Recognition of a DUF3024 protein by a nanobody

The surface covered by the binder was a patchwork of helix, strand and loop, where valine, proline, leucine and tryptophan side chains lay among polar and charged neighbours. It belonged to the target, a DUF3024 domain-containing protein from Actinomycetes.

Target sequence: MAAVSTPEIHVRRIASYCAGRVPNHLRDQVQVVHNVRGSAVTIIETRPPWDGSDGEWTRRPIAQLRYDRRRWRLWWPDRRNRWHAVDAPAAHSPDPLLEILDDPTRAPFW

Starting nanobody (VHH) sequence: EVQLQASGGGFVQPGGSLRLSCAASGYSIRLFAMGWFRQAPGKEREFVSAIRYDRGADTYYADSVKGRFTISRDNSKNTVYLQMNSLRAEDTATYYCAPASYSSGSWRASPNTYWGQGTQVTVSS

Predicted starting complex, target first:
Amino acid sequence: MAAVSTPEIHVRRIASYCAGRVPNHLRDQVQVVHNVRGSAVTIIETRPPWDGSDGEWTRRPIAQLRYDRRRWRLWWPDRRNRWHAVDAPAAHSPDPLLEILDDPTRAPFW
Amino acid sequence: EVQLQASGGGFVQPGGSLRLSCAASGYSIRLFAMGWFRQAPGKEREFVSAIRYDRGADTYYADSVKGRFTISRDNSKNTVYLQMNSLRAEDTATYYCAPASYSSGSWRASPNTYWGQGTQVTVSS
Repeated sequence: MAAVSTPEIHVRRIASYCAGRVPNHLRDQVQVVHNVRGSAVTIIETRPPWDGSDGEWTRRPIAQLRYDRRRWRLWWPDRRNRWHAVDAPAAHSPDPLLEILDDPTRAPFW
Repeated sequence: EVQLQASGGGFVQPGGSLRLSCAASGYSIRLFAMGWFRQAPGKEREFVSAIRYDRGADTYYADSVKGRFTISRDNSKNTVYLQMNSLRAEDTATYYCAPASYSSGSWRASPNTYWGQGTQVTVSS
């Protein structure tokens, strides 16, 4: 039921952000996807095996947007994949938080 | 439109140095391994150097340039660099930058690479 509580238009905006990260002709090298679990949307970087084999693609979490009380907040994963809140105000939509992901002065996400 | 602009080439004597720059527009390079490739007249384009995308940013070099060339990247400027020291006549070529991938034991430019005009490096006494 938690997935029903996140606004679909906001989840679509996050999905569009993910799809736009990678030019179409480079999608065999990296893709950016999202995963919805409850009220959280996780942005994930996936890559083929570095050695060029046909093995399973790796998954690295980049960021997580959490929806609570009609607001979104941004979280980042440490090296052990534990989530920590980003020091930023809650937002009515994903856009201000997605801009933080692209801010080169806050570059630890990618 | 996705573009890669290589610059910084020129004429230099053997033993000299040059620093090449590659500025990308239309996409962010921070997700991609990036490489330098070169082509001398009458020869195939060949791998020179690559730098990975992660924060460790491992670097790779063709044997012919190892120890003399240094690749680096500045993701905030969306730019890759190649510092070329101890230049030799055989380094004379047009230099290009491109997204790169490692496959079948070698570094290659990504399929459908947008090869720009490159930048000419001429090493002559």

All structures and shifts in binding described here were computed predictions, not experimental observations. Residues are numbered sequentially along each chain, without an antibody numbering scheme, and CDR1 to CDR3 are the nanobody's variable loops. Each candidate was made by changing the best binder so far, called the reference, and was then compared with it.

1. The change Y102D replaced a CDR3 tyrosine that rested against target W50. The resulting complex was predicted to be looser than that of the starting design, which remained the reference. The candidate could not be placed reliably on the target, so its contacts were unknown. A short carboxylate was perhaps a poor partner for a target loop bearing a tryptophan and the acidic D51.

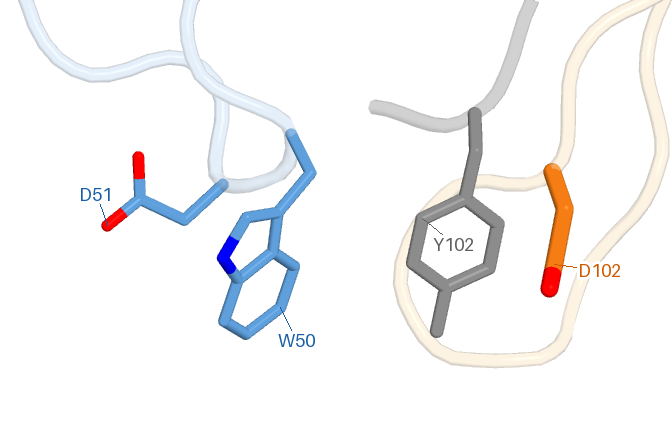
Y102D, with the old side chain in gray, the new one in orange, and target W50 and D51 in blue. Each close-up shows one of several predicted models, with close polar atoms joined by dashes; only those that persist from model to model count as bonds in the text.

2. Y27T and L31W were made together in CDR1. Y27 had touched target P23, while L31 lay against target R21 and W110 and made a backbone hydrogen bond to target R47. The modelled interface was less stable, and the pair was dropped. No dependable geometry emerged. Either the loss of a ring at position 27 or crowding at position 31 could have been responsible.

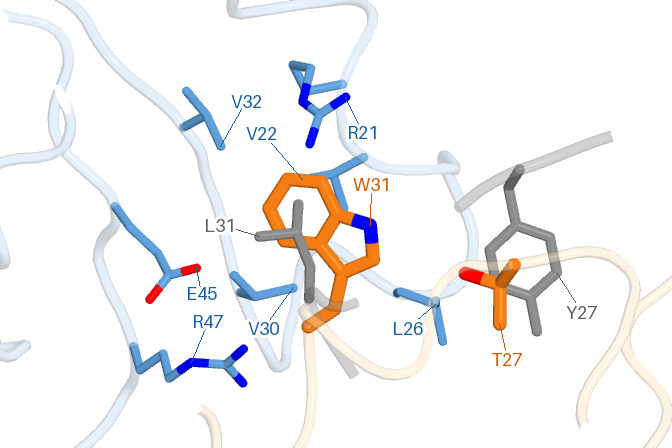
L31W and Y27T, shown with target R21, V22, L26, V30, V32, E45 and R47.

3. R30P removed a CDR1 arginine that leaned on target W110 but also sat near the like charge of target R21. With this change, predicted binding was weakened, and the arginine stayed. The new arrangement was uncertain. Any relief of repulsion may have been outweighed by lost contact with the tryptophan, or by the restriction proline places on a backbone.

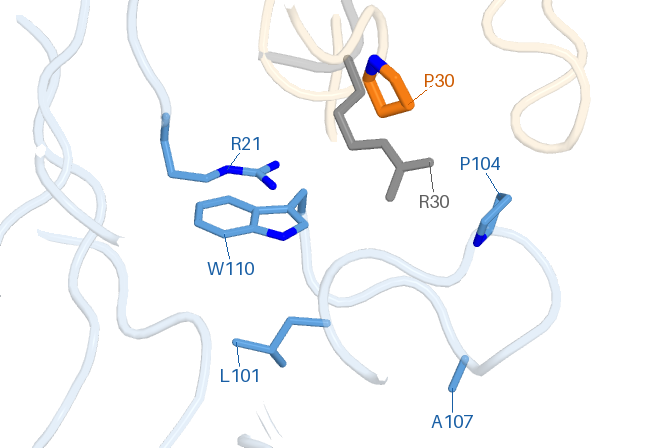
R30P, shown with target R21, L101, P104, A107 and W110.

4. L31M altered the CDR1 leucine that lay against target R21 and W110. The complex was expected to be about as tight as that of the reference, and the change was not adopted. Although its contacts could not be established, methionine is nonpolar and close to leucine in size, which plausibly made it an adequate substitute.

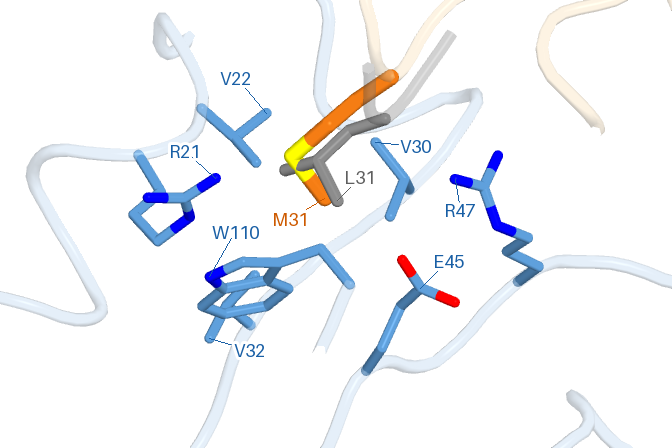
L31M among target residues including R21, V22, R47 and W110.

5. P99A and P111N removed two CDR3 prolines, the first seated against target L26 and the second only grazing target H25 and D28. The interface was computed to be less stable, so both prolines stayed. No trustworthy placement was found. Lost nonpolar contact or a more flexible loop might have contributed, but the two changes could not be judged separately.

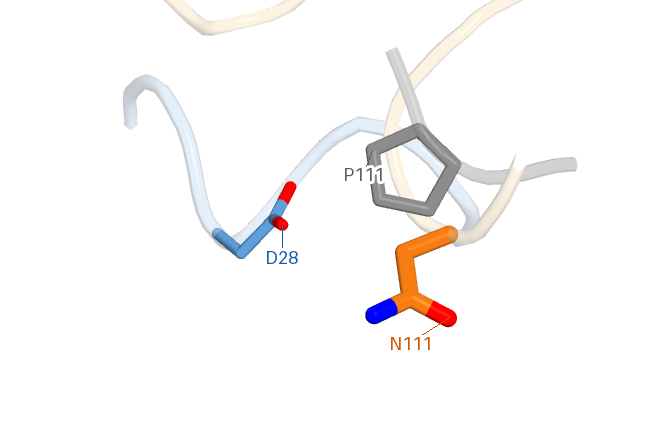
P111N near target D28, with the candidate laid onto the reference pose.

6. F32L replaced the CDR1 ring that occupied a nonpolar patch formed by target V22, P23, L26 and V30. Predicted binding was left essentially unchanged, and F32 was retained. Where the leucine sat remained unclear, but the result suggested that a hydrophobic side chain could serve here without being aromatic.

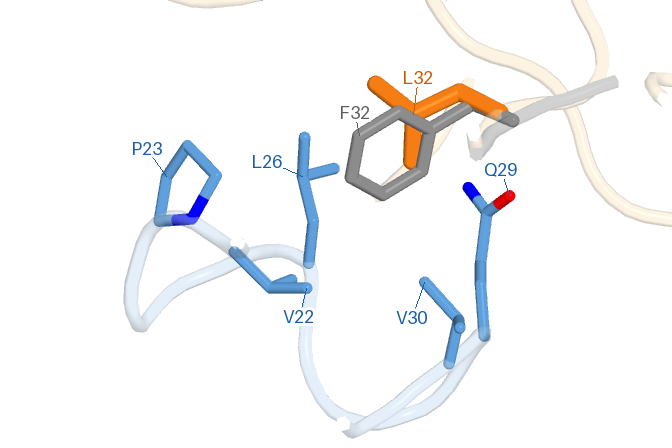
F32L, shown with target V22, P23, L26, Q29 and V30.

7. F32W enlarged the ring on that same patch, while R55L replaced a CDR2 arginine in contact with target P108. The complex was predicted to be looser, and neither change was kept. The model did not settle on a binding mode. Tryptophan may have been too bulky for the patch, although the loss of binder R55 was an equally possible cause.

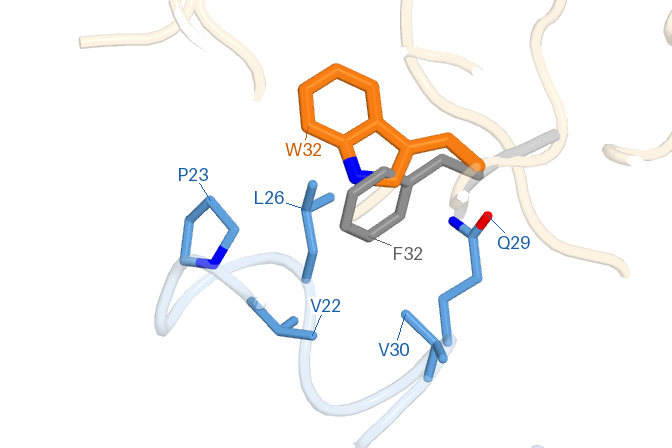
F32W, shown with target V22, P23, L26, Q29 and V30.

8. S28T changed a CDR1 serine with no steady partner, and Y102L replaced the tyrosine beside target W50. The modelled interface was about as stable as before, and the reference stood. Binder T28 brushed target R21, and L102 lay against target D51. Elsewhere, binder S76 met target P104, and binder A100 made a backbone hydrogen bond to target Q29. These gains may simply have offset the lost contact with the tryptophan.

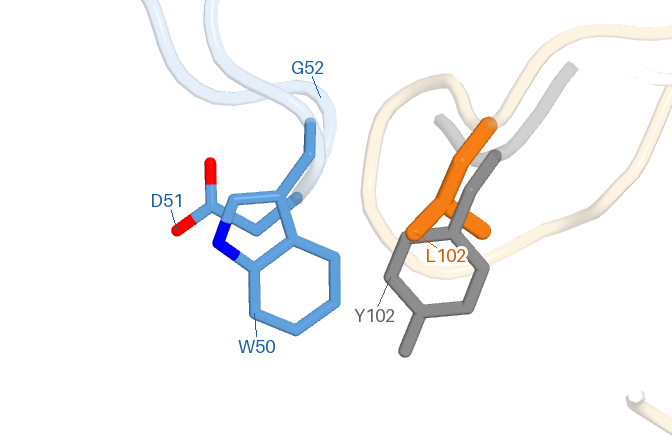
Y102L beside target W50, D51 and G52.

9. Y27R put a charged side chain in place of the CDR1 ring resting on target P23. Predicted binding was weakened, and the change was discarded. The arginine's contacts could not be assigned. Aromatic faces stack well against proline rings, and a flexible, strongly solvated arginine probably replaced that interaction poorly.

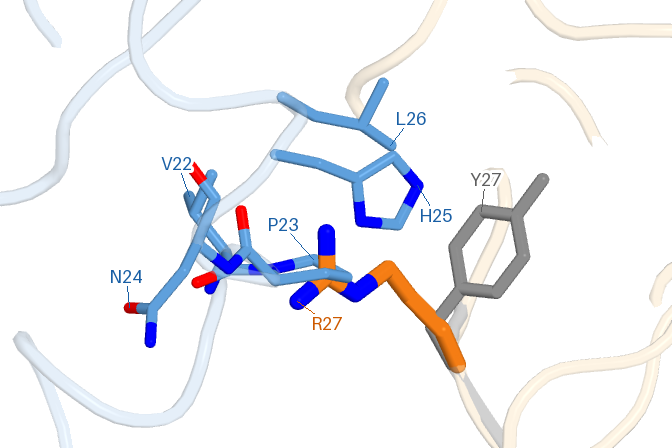
Y27R near target P23, H25 and L26, with the candidate laid onto the reference pose.

10. L31N made the residue against target R21 and W110 polar, while R52K altered a CDR2 arginine that only just reached target W50. The complex was expected to be looser, and the pair was set aside. Its geometry was unresolved. Since methionine had been tolerated at position 31, lost nonpolar surface was a reasonable explanation, though R52K could not be excluded.

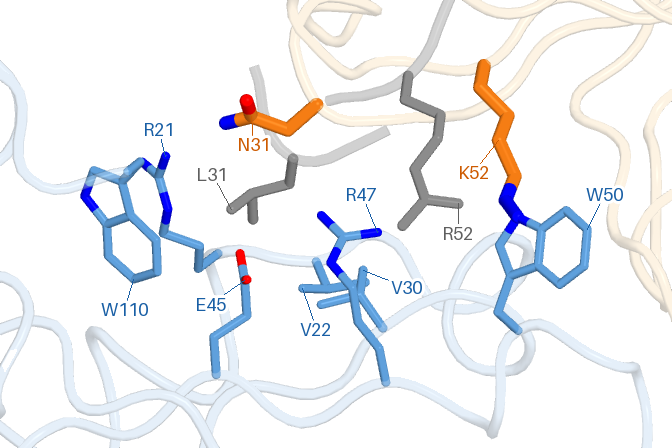
L31N and R52K among target residues including R21, R47, W50 and W110.

11. Y53F removed the hydroxyl from a CDR2 ring lying against target R47, and S110D replaced a CDR3 serine hydrogen-bonded to target Q29. The computed interface was less stable, and both changes were dropped. No reliable structure showed why. Aspartate cannot donate a hydrogen bond as a serine hydroxyl does and might have been repelled by target D28, but the tyrosine hydroxyl could also have mattered.

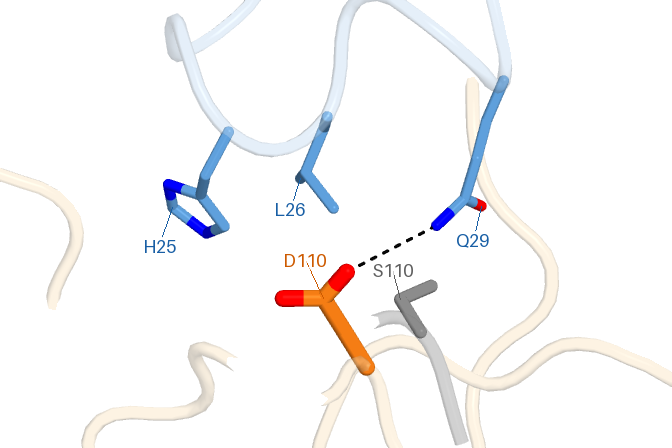
S110D, shown with target H25, L26 and Q29.

12. N112L changed a CDR3 asparagine in glancing contact with target H25. Predicted binding was essentially unchanged, so the asparagine remained. The leucine settled against that histidine, while binder L31 lost its contact with target R21. A gain in one loop may thus have been cancelled by a loss in another.

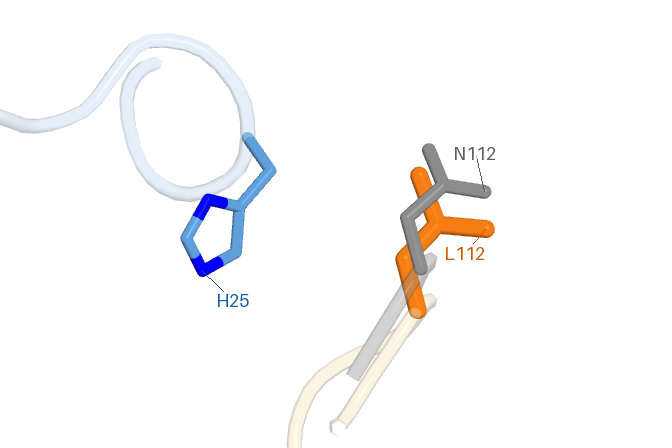
N112L beside target H25.

13. S103R lengthened a CDR3 residue that had made no consistent contact with the target. The complex was predicted to be tighter, and this candidate became the reference. R103 lightly touched target G52 and D54, while binder F32 gained contact with target Q29, and binder S76 with target P104. The arginine's own contacts were slight, but its positive charge plausibly complemented the acidic loop carrying target D51 and D54.

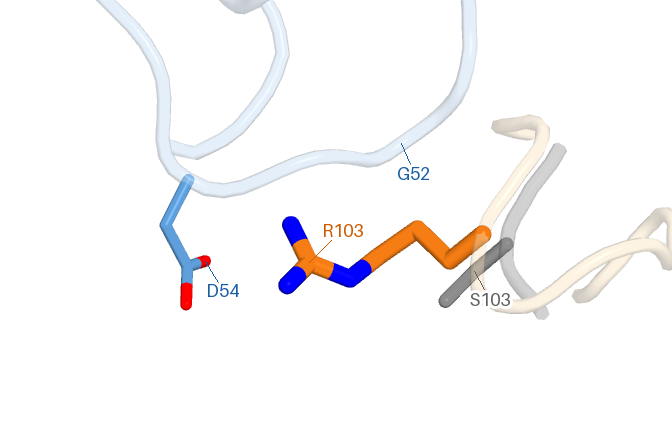
S103R, shown with target G52 and D54.

14. R30W replaced the arginine against target W110, and A100H enlarged a CDR3 alanine at the edge of target Q29. The modelled interface was less stable than that of the new reference, and neither change survived. The candidate's placement was uncertain. Either ring may have been hard to accommodate, or the arginine may have been the better partner for the target's tryptophan.

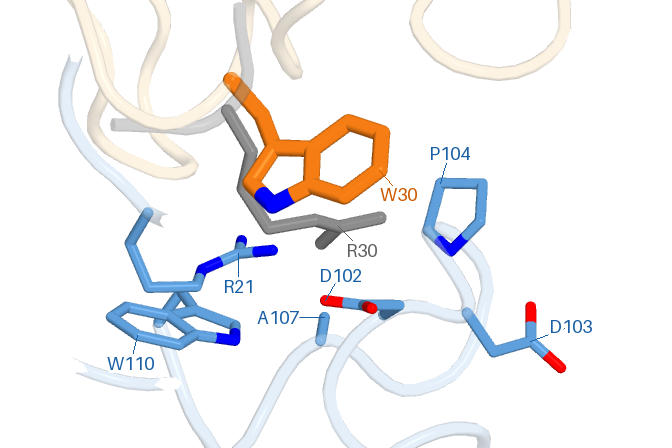
R30W among target residues including R21, P104, A107 and W110.

15. Y27F removed the hydroxyl from the ring that by then touched target P23 and L26, and S101R replaced a CDR3 serine lying against target Q29. Predicted binding improved, and both changes entered the reference. F27 stayed on target P23, while R101 kept the contact with target Q29 and added a salt bridge to target D28. That charge pairing was a likely contributor, although neither change was tested alone.

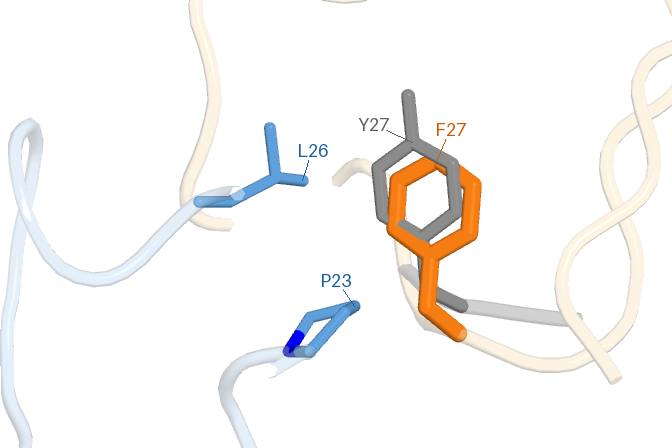
Y27F beside target P23 and L26.

16. A100V and P111K changed two CDR3 residues with only marginal contacts, the alanine with target Q29 and the proline with target H25 and D28. The interface was predicted to be far more stable, and the pair was carried forward. Binder V100 and P99 both made backbone hydrogen bonds to target Q29, whereas K111 merely skimmed target H25. Binder R101 exchanged its salt bridge for a hydrogen bond to the backbone of target D28 and also reached target P48. The loop as a whole seemed to have found a better seat, perhaps through valine's restricted backbone preferences, the removal of the proline, or both.

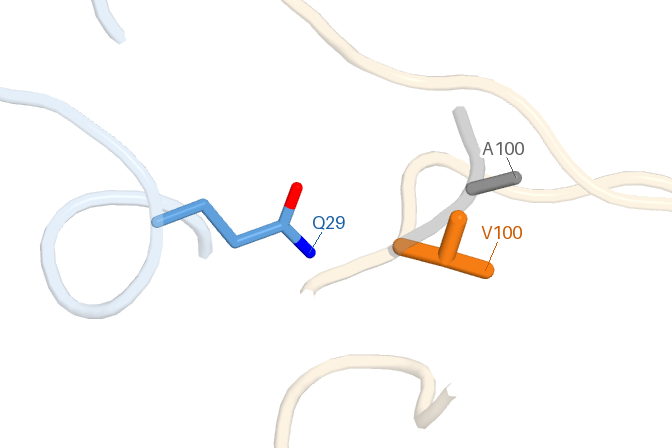
A100V beside target Q29.

17. F32R replaced the ring lying among target V22, L26, Q29 and V30, while P99M replaced the proline that touched target L26 and hydrogen-bonded through its backbone to target Q29. The complex was predicted to be far looser, and the reference was retained. No credible arrangement emerged. Burying a charge in the nonpolar patch would probably have been costly, and losing the proline may also have disturbed CDR3.

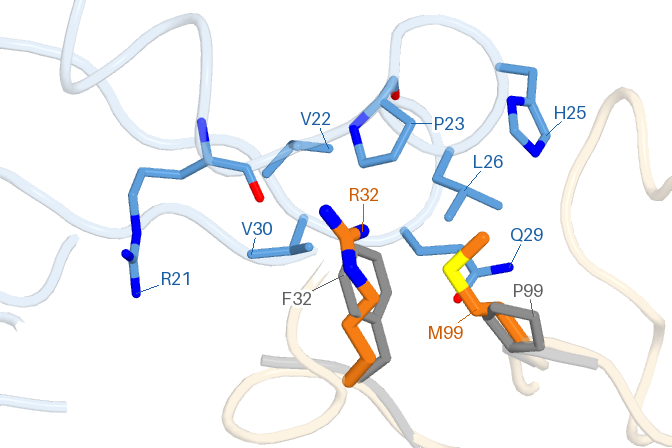
F32R and P99M near target V22, L26, Q29 and V30, with the candidate laid onto the reference pose.

The best design overall was candidate 16, which carried Y27F, A100V, S101R, S103R and P111K. It was predicted to bind far better than the starting nanobody, and its interface was modelled with confidence.

Final sequence: EVQLQASGGGFVQPGGSLRLSCAASGFSIRLFAMGWFRQAPGKEREFVSAIRYDRGADTYYADSVKGRFTISRDNSKNTVYLQMNSLRAEDTATYYCAPVRYRSGSWRASKNTYWGQGTQVTVSS

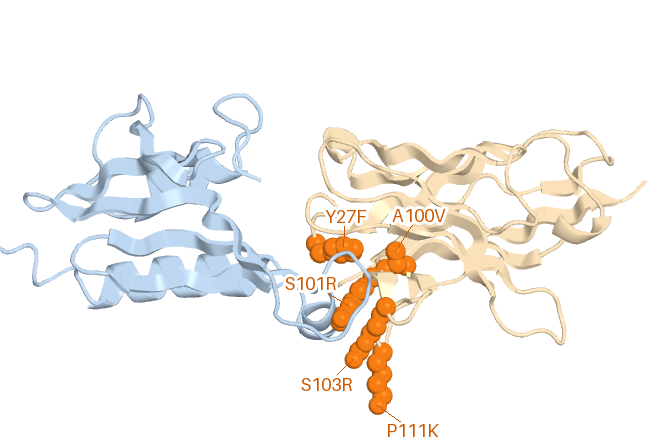
The final complex, with the target in pale blue, the binder in pale orange, and side chains that differ from the start as orange spheres.

The predictions favored a binder that kept the target's nonpolar surface covered. Binder position 27 suited an aromatic ring over target P23 and L26, with framework V2 alongside on target P23 and H25. Position 32 suited phenylalanine or leucine at the patch around target V22, L26 and V30, and position 31 suited leucine or methionine. The final binder also retained R30 against target W110 and Y53 against target R47.

In CDR3, the predictions favored hydrogen bonding around target Q29 and positive charge toward the acidic residues nearby. The backbones of binder P99 and V100 engaged that glutamine, binder S110 bonded to target D28 and Q29, and binder R101 spanned target D28, Q29 and P48. At the target's acidic loop in the final model, binder Y102 lay over target D51 and G52, binder R103 formed a salt bridge with target D54, and binder S104 paired backbone to backbone with target G52.

The clearest things to avoid, each predicted to weaken binding on its own, were aspartate at binder position 102, arginine at 27 and proline at 30. A charge at 32, tryptophan at 30, 31 or 32, asparagine at 31, aspartate at 110 and replacement of P99 were also disfavored, but only alongside other changes, so their individual costs remained uncertain. Overall, the predictions favored moderately sized hydrophobic side chains on the nonpolar patch, next to a more basic CDR3 held by backbone hydrogen bonds.